Minibinder variants against HicB

The binder covers a surface of bacterial HicB made up of an exposed strand and the loop after it, the start of a helix, and the amino terminus. The starting design, an 82-residue minibinder, pairs its first strand with the target strand and lays a helix alongside. All structures and outcomes here are computed predictions, with no experimental measurement behind them.

Target sequence: MKSMVYKGYAARTEFDAEDEIFTGRIAGILDVVGFHADNVADLIAAFHEAVDDYLETCVAGDHG

Starting binder sequence: STIGSFYIDEEEKTFIIGVKKEDKTILYTITKKGIKIEELTENITEEEKKEMFKLFRTMLKGAAEIFKEVFGMSVEEFFKKN

In silico complex, binder last:
Amino acid sequence: MKSMVYKGYAARTEFDAEDEIFTGRIAGILDVVGFHADNVADLIAAFHEAVDDYLETCVAGDHG
Amino acid sequence: STIGSFYIDEEEKTFIIGVKKEDKTILYTITKKGIKIEELTENITEEEKKEMFKLFRTMLKGAAEIFKEVFGMSVEEFFKKN
């Protein structure tokens, strides 16, 4: 299992040396969905939450 | 500005960290056999290599928990063996 793949989505991840922050974005979708954290473990958690929120938004729109 | 990127393959037990400073790139690959350093661009000064290595170590610290899960030892323990 690759740490930056969740529910069929991949993340592109970076680290900014000046701000000392990890950043990521969900790859392969039309929307811009980003997340960030102070370490990789928290970044993975933020990625999972971002995917879950994205999917819930899509489901909510389908129910309306 | 200086940007890091990373890739973790838990199945192959491999960490890949890329460090870019302006137009210069160094790739650090970590496996159970040790660390491989690849200067992907030319004309990287010794001062720049020191700065880029510092970022590499900072990113490893930020990945310490995942590193331990993947390699079965801490970052510190890994580098003592190498």

Each trial edits the running best, initially the starting design. Target residues are identified as such, and all others belong to the binder.

Trial 1. T58L replaces a helix threonine that rests against target Phe15. Given this edit, the variant is expected to roughly equal the running best in binding the target. Leucine keeps that contact, while Thr2 loses its packing and backbone hydrogen bond with target Ala17, perhaps offsetting any hydrophobic gain. The edit is not kept.

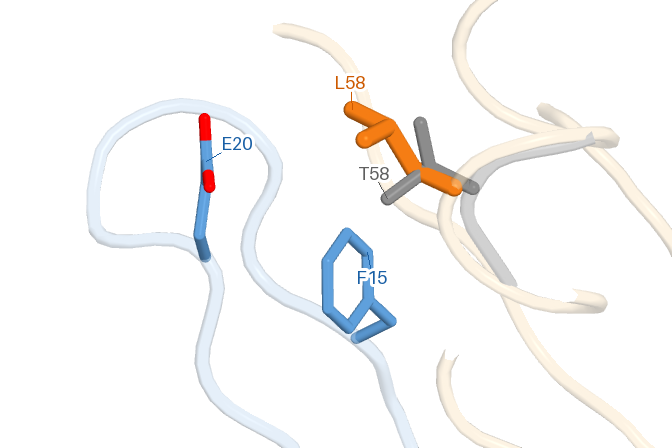
T58L beside target Phe15 and Glu20, with the old side chain in gray, the new one in orange and target residues in blue. Dashes in these pictures mark polar contacts in a single prediction; some don't hold up in repeat predictions, and the text doesn't count them.

Trial 2. F6Y and E10A alter strand residue Phe6, which contacts target Thr13, Phe22, Val40 and Leu43, and loop residue Glu10, which hydrogen-bonds to target Ser3. Relative to the running best, the pair is predicted to bind far worse and is dropped. No reliable binding arrangement emerges. A hydroxyl may be costly in this largely nonpolar pocket, though removing the glutamate could also matter.

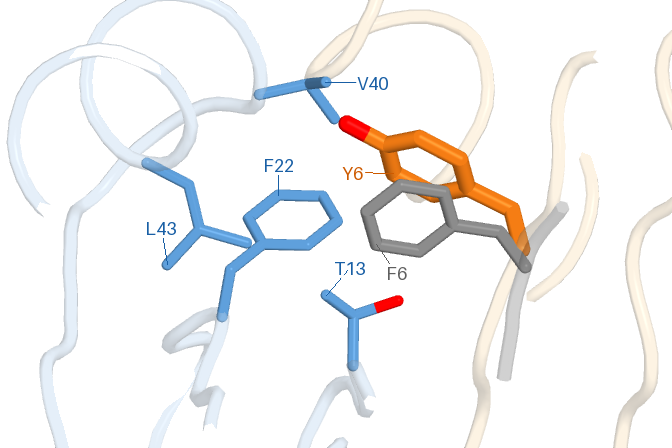
F6Y overlaid on the earlier design's pose, with target Thr13, Phe22, Val40 and Leu43.

Trial 3. L55K and G62K put lysines in the helix, where Leu55 touches target Phe15 and Ala17 and Gly62 makes a backbone hydrogen bond with target Val40. The variant's predicted affinity decreases sharply, and both edits are discarded. The binder cannot be placed with confidence. Lysine may block the close approach that glycine allows, or bring charge against a nonpolar surface.

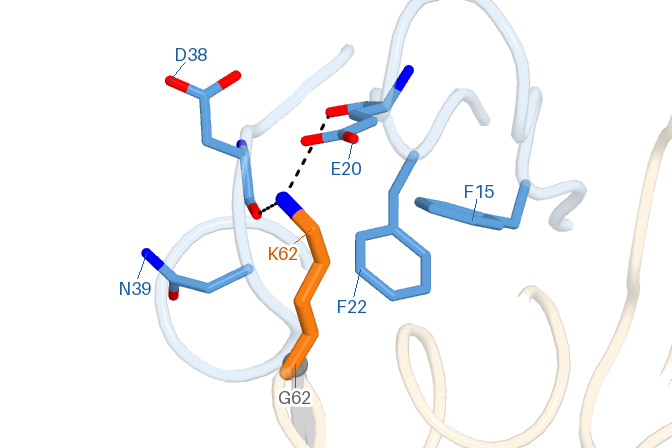
G62K with target Phe15, Glu20, Phe22, Asp38 and Asn39.

Trial 4. G4K and F6V change Gly4, whose backbone pairs with target Phe15, and Phe6, in the pocket by target Phe22 and Val40. Carrying both, the modelled complex appears far less stable than the running best, so neither is kept. Its geometry is uncertain. Lysine could crowd the paired strands, and valine could leave the pocket underfilled.

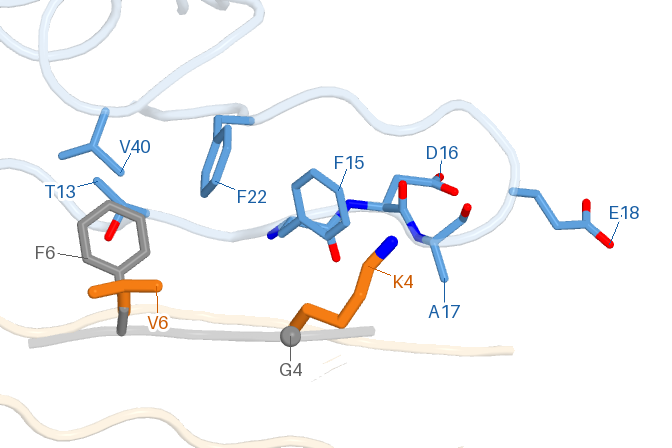
F6V and G4K overlaid on the earlier design's pose, with target residues including Thr13, Phe15, Phe22 and Val40.

Trial 5. L55A shortens the helix leucine lying against target Phe15 and Ala17. As a variant of the running best, it is predicted to be a stronger binder and is carried forward. Alanine only grazes those residues, but Thr2 gains a backbone hydrogen bond to target Glu18, and Thr58 reaches target Glu20. The smaller side chain may let the binder settle closer to this loop.

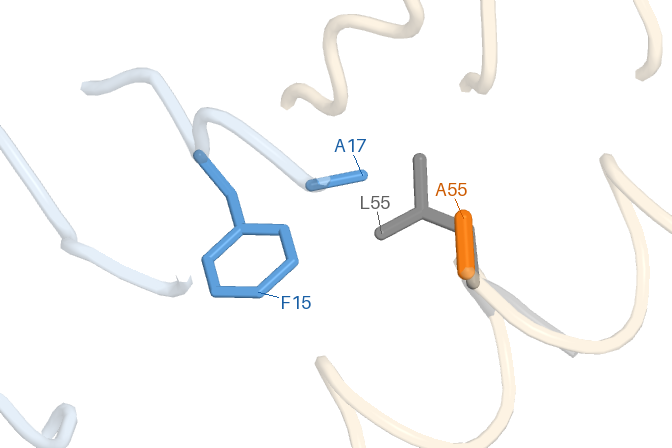
L55A beside target Phe15 and Ala17.

Trial 6. S1N and Y7K replace Ser1, in faint contact with target Glu18, and Tyr7, now resting on target Met1. Given these edits, the variant is expected to fall short of the running best in binding, and it is set aside. Asn1 packs against target Glu18, but Lys7 finds no lasting partner and Glu10 loses its hydrogen bond to target Ser3. The losses near the target's amino terminus may outweigh the gain.

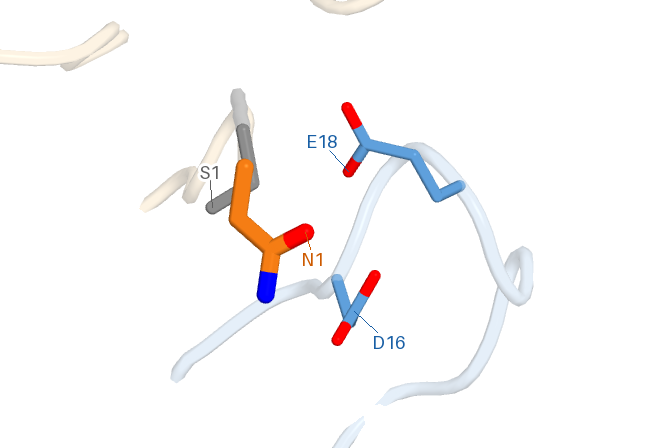
S1N beside target Asp16 and Glu18.

Trial 7. A63M lengthens a helix residue that touches target Val40. Relative to the running best, A63M is predicted to bind better and is kept. Methionine has the same partner and plausibly covers more of its nonpolar surface. The contacts alone do not explain the gain, since Ile3, Phe6 and Glu10 lose hold of target Asp16, Met4 and Ser3, respectively.

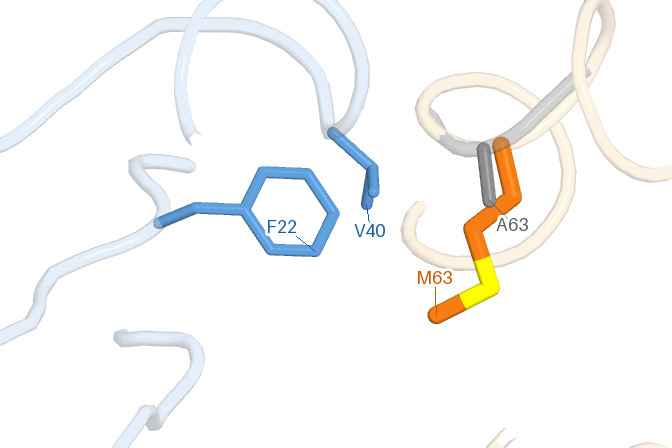
A63M beside target Phe22 and Val40.

Trial 8. S1Y puts an aromatic ring at the binder's tip, where serine brushes target Glu18. The variant's computed affinity decreases, so Ser1 stays. Tyrosine makes the same marginal contact, which leaves the decline unexplained.

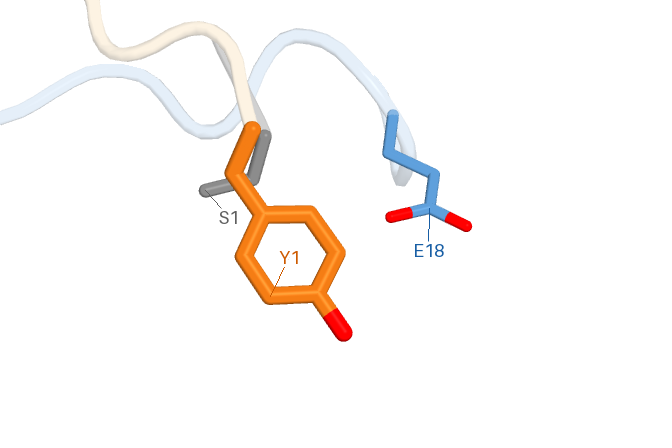
S1Y beside target Glu18.

Trial 9. E51L and T58L change two helix residues: Glu51 has no stable target contact, and Thr58 meets target Phe15 and Glu20. Carrying both, the modelled complex appears more stable than the running best and replaces it. Leu51 stays clear of the target, Leu58 keeps both partners, and Thr2 adds a hydrogen bond to target Glu18. T58L alone is about neutral in trial 1, so the gain may come from Leu51 or from a better fit of Leu58 alongside Ala55 and Met63.

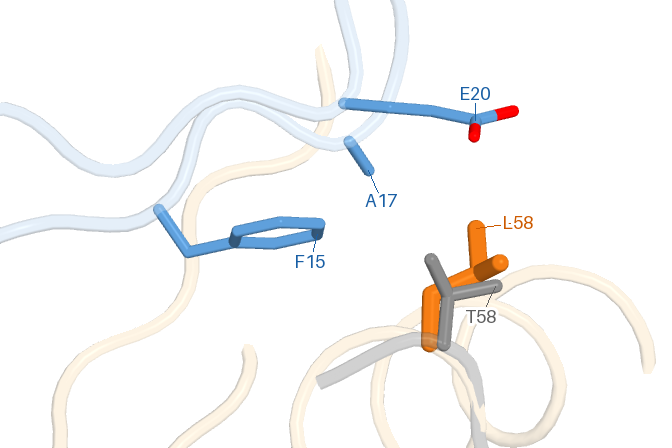
T58L with target Phe15, Ala17 and Glu20.

Trial 10. I8L and E65Y replace strand residue Ile8, which grazes target Met1 and Lys2, and helix residue Glu65, which just reaches target Ala41. This variant of the running best is predicted to be a weaker binder and is dropped. Leu8 only brushes target Met1, Tyr65 has no consistent contact, and Met59 parts from target Phe22. Neither new side chain seems to make up for that lost packing.

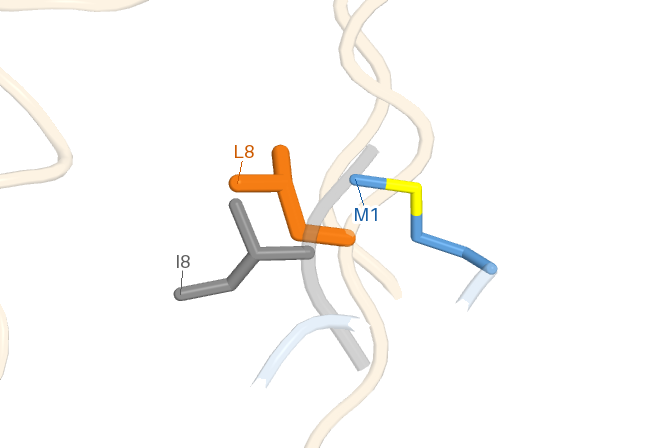
I8L beside target Met1.

Trial 11. M63W enlarges the helix residue resting on target Val40. Given this edit, the variant is expected to fall far short of the running best in binding, so Met63 stays. Tryptophan reaches target Met4, Phe22 and Val40, and Glu10 hydrogen-bonds to the backbone of target Lys2. However, Phe6 loses target Thr13, Phe22 and Val40, suggesting that the large ring displaces it from its pocket.

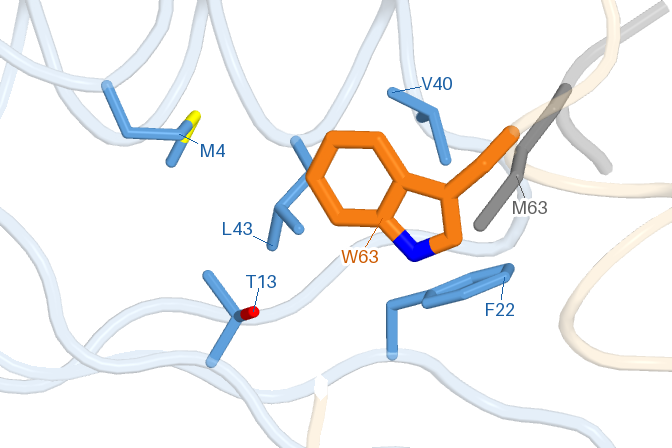
M63W with target Met4, Thr13, Phe22, Val40 and Leu43.

Trial 12. I8Q and L58M change Ile8, in light contact with target Met1 and Lys2, and Leu58, which lies against target Phe15 and Glu20. Relative to the running best, the pair is predicted to bind far worse and is discarded. There is no dependable pose from which to read contacts. A polar residue at 8 or a more flexible one at 58 could be responsible.

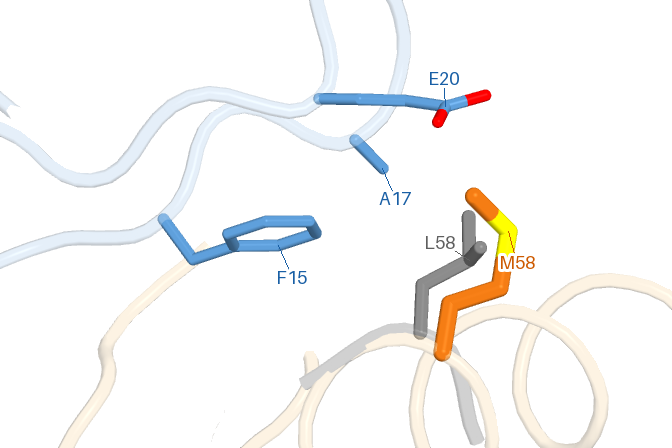
L58M overlaid on the earlier design's pose, with target Phe15, Ala17 and Glu20.

Trial 13. I3R and E12N replace strand residue Ile3, which touches target Glu14, and loop residue Glu12, which has no regular target partner. The variant's predicted affinity is roughly maintained, and the running best stands. Arg3 forms salt bridges with target Glu14 and Asp16, while Asn12 remains unengaged. Surface salt bridges often do little more than repay the cost of shedding water and fixing a long side chain, which may apply here.

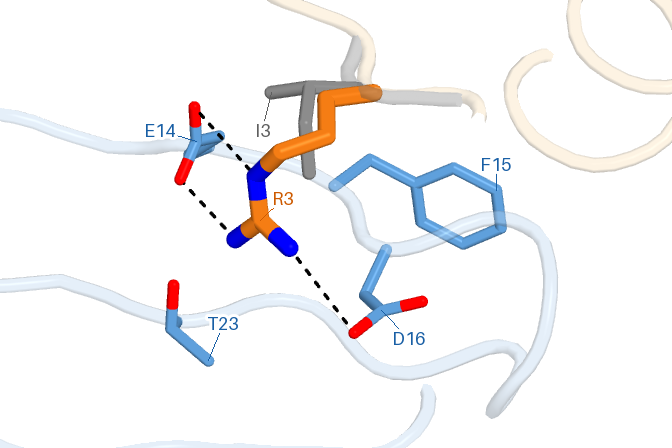
I3R with target Glu14, Phe15, Asp16 and Thr23.

Trial 14. L58V shortens the side chain facing target Phe15 and Glu20. Carrying this edit, the modelled complex appears far less stable than the running best, so Leu58 stays. Valine retains both partners, but Thr2 loses a hydrogen bond to target Glu18. Its shorter reach and lower helix preference may contribute, though the contacts hardly account for so large a drop.

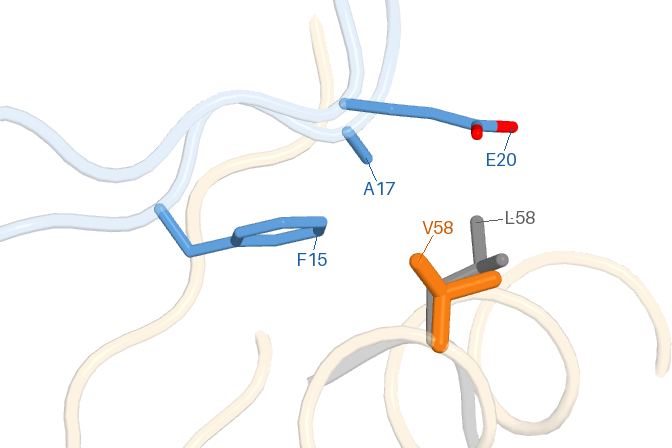
L58V with target Phe15, Ala17 and Glu20.

Trial 15. F6E substitutes an acid for the ring that sits among target Met4, Thr13, Phe22, Val40 and Leu43. As a variant of the running best, F6E is predicted to be a much weaker binder and is rejected. No well-defined complex results. The likely cause is lost aromatic packing together with the cost of burying a charge.

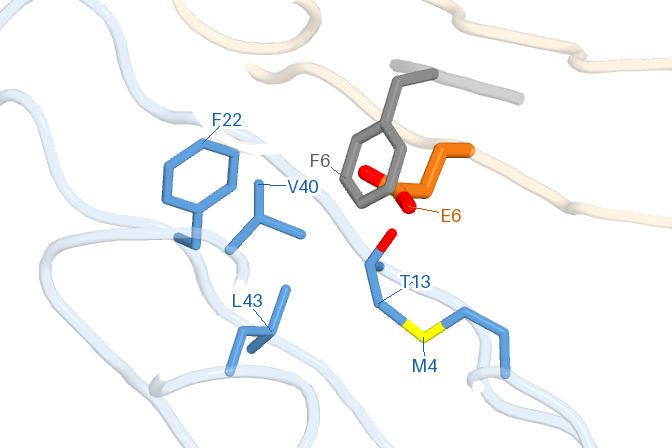
F6E with target Met4, Thr13, Phe22, Val40 and Leu43.

Trial 16. I8W and I66E replace two loosely engaged residues: Ile8 skims target Met1 and Lys2, and Ile66 skims target Met1, Val40 and Ile44. Given these edits, the variant is expected to surpass the running best in binding, and both are carried forward. Trp8 packs against target Met1, Ser3, Val40 and Ile44, while Glu66 touches target Val40 and hydrogen-bonds to the backbone of target Ala41. Phe6 also gains target Met1 and Glu14, and Met63 gains target Phe22. Tryptophan seems to bridge the target's amino terminus and helix, and glutamate suits the free backbone amides at a helix start, but their contributions cannot be separated.

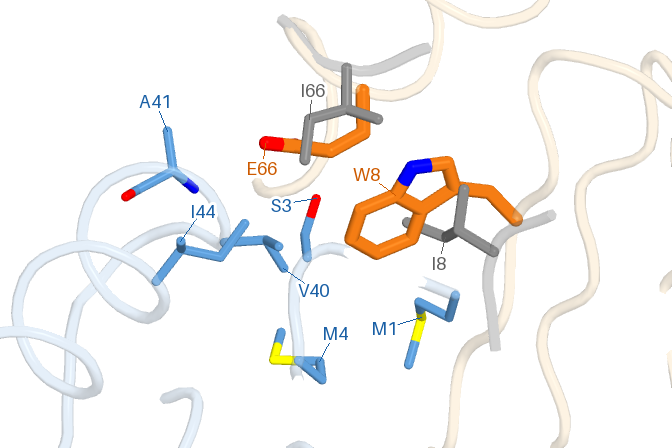
I8W and I66E with target Met1, Ser3, Met4, Val40, Ala41 and Ile44.

Trial 17. Y7E replaces the strand tyrosine that leans on target Met1. Relative to the running best, it is predicted to bind about the same and is not adopted. Glutamate scarcely reaches target Met1, and Phe6 loses contact with target Met4. The tyrosine's packing therefore seems to matter little in this design.

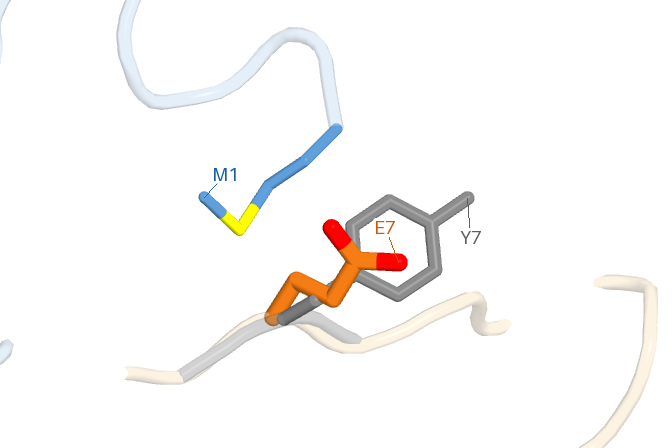
Y7E beside target Met1.

Trial 18. G4F adds a ring where the binder's backbone hydrogen-bonds to target Phe15. The variant's computed affinity decreases greatly, so Gly4 stays. As with lysine here in trial 4, the binder has no trustworthy placement. There is probably no room for a large side chain where the strands meet.

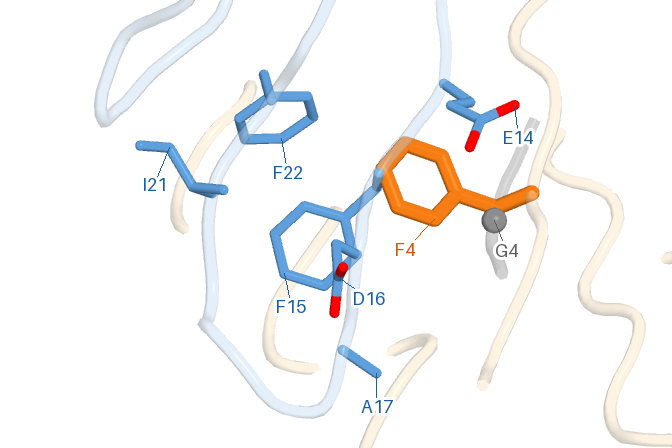
G4F overlaid on the earlier design's pose, with target Glu14 through Ala17, Ile21 and Phe22.

Trial 19. T2Y and W8F change Thr2, which rests on target Ala17 and hydrogen-bonds to it and to target Glu18, and Trp8, which spans target Met1, Ser3, Val40 and Ile44. Carrying both, the modelled complex appears far less stable than the running best, and neither is kept. Tyr2 retains only the backbone bond with target Ala17, Phe8 touches only target Ser3, and Phe6 loses target Met1, Met4 and Glu14. Ser1 gains hydrogen bonds to target Asp16 and Glu18, and Ile3 meets target Asp16, but these apparently cannot offset the losses at both ends of the strand.

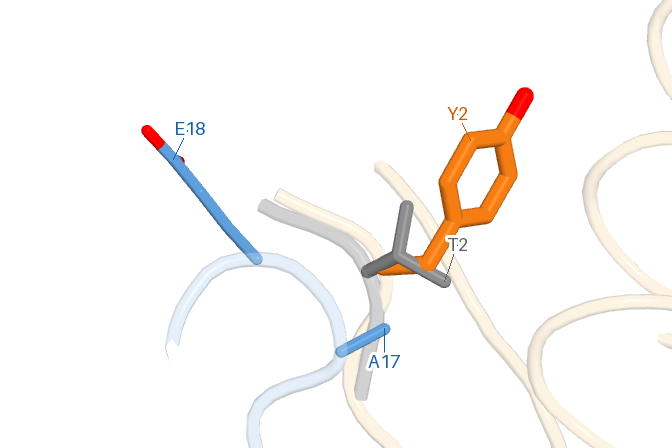
T2Y beside target Ala17 and Glu18.

The overall best is the design from trial 16, carrying I8W, E51L, L55A, T58L, A63M and I66E. It is predicted to bind far better than the start, and its interface is modelled with confidence.

Final binder sequence: STIGSFYWDEEEKTFIIGVKKEDKTILYTITKKGIKIEELTENITEEEKKLMFKAFRLMLKGMAEEFKEVFGMSVEEFFKKN

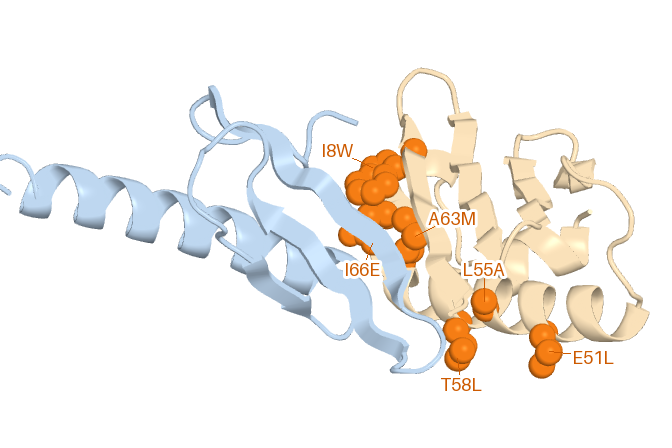
The whole final complex, with the target in pale blue, the binder in pale orange and side chains that differ from the start as orange spheres.

The predictions favor a binder strand that pairs closely with the target's, with Gly4 opposite target Phe15 and Thr2 bonding to target Ala17 and Glu18. Phe6 fills the nonpolar pocket around target Phe22 and Val40. A broad aromatic ring at 8 and a hydrogen-bond acceptor at 66, favored together as tryptophan and glutamate, extend the interface around the start of the target helix.

Along the binder helix, the predictions favor a small residue at 55, leucine rather than valine at 58, and a flexible, nonpolar methionine at 63. The best design also retains Met59 against target Phe15 and Phe22, and Gly62 against the backbone of target Val40. Positions 3 and 7 appear more tolerant, though added salt bridges at 3 bring no evident gain.

The clearest things to avoid, by these predictions, are bulk at 4, an acid in place of Phe6, valine at 58, and a ring at 63 large enough to compete for the Phe6 pocket. Larger residues at 1 are also disfavored, as are tyrosine or valine at 6 and lysines at 55 and 62, although the evidence for this last group comes only from paired edits.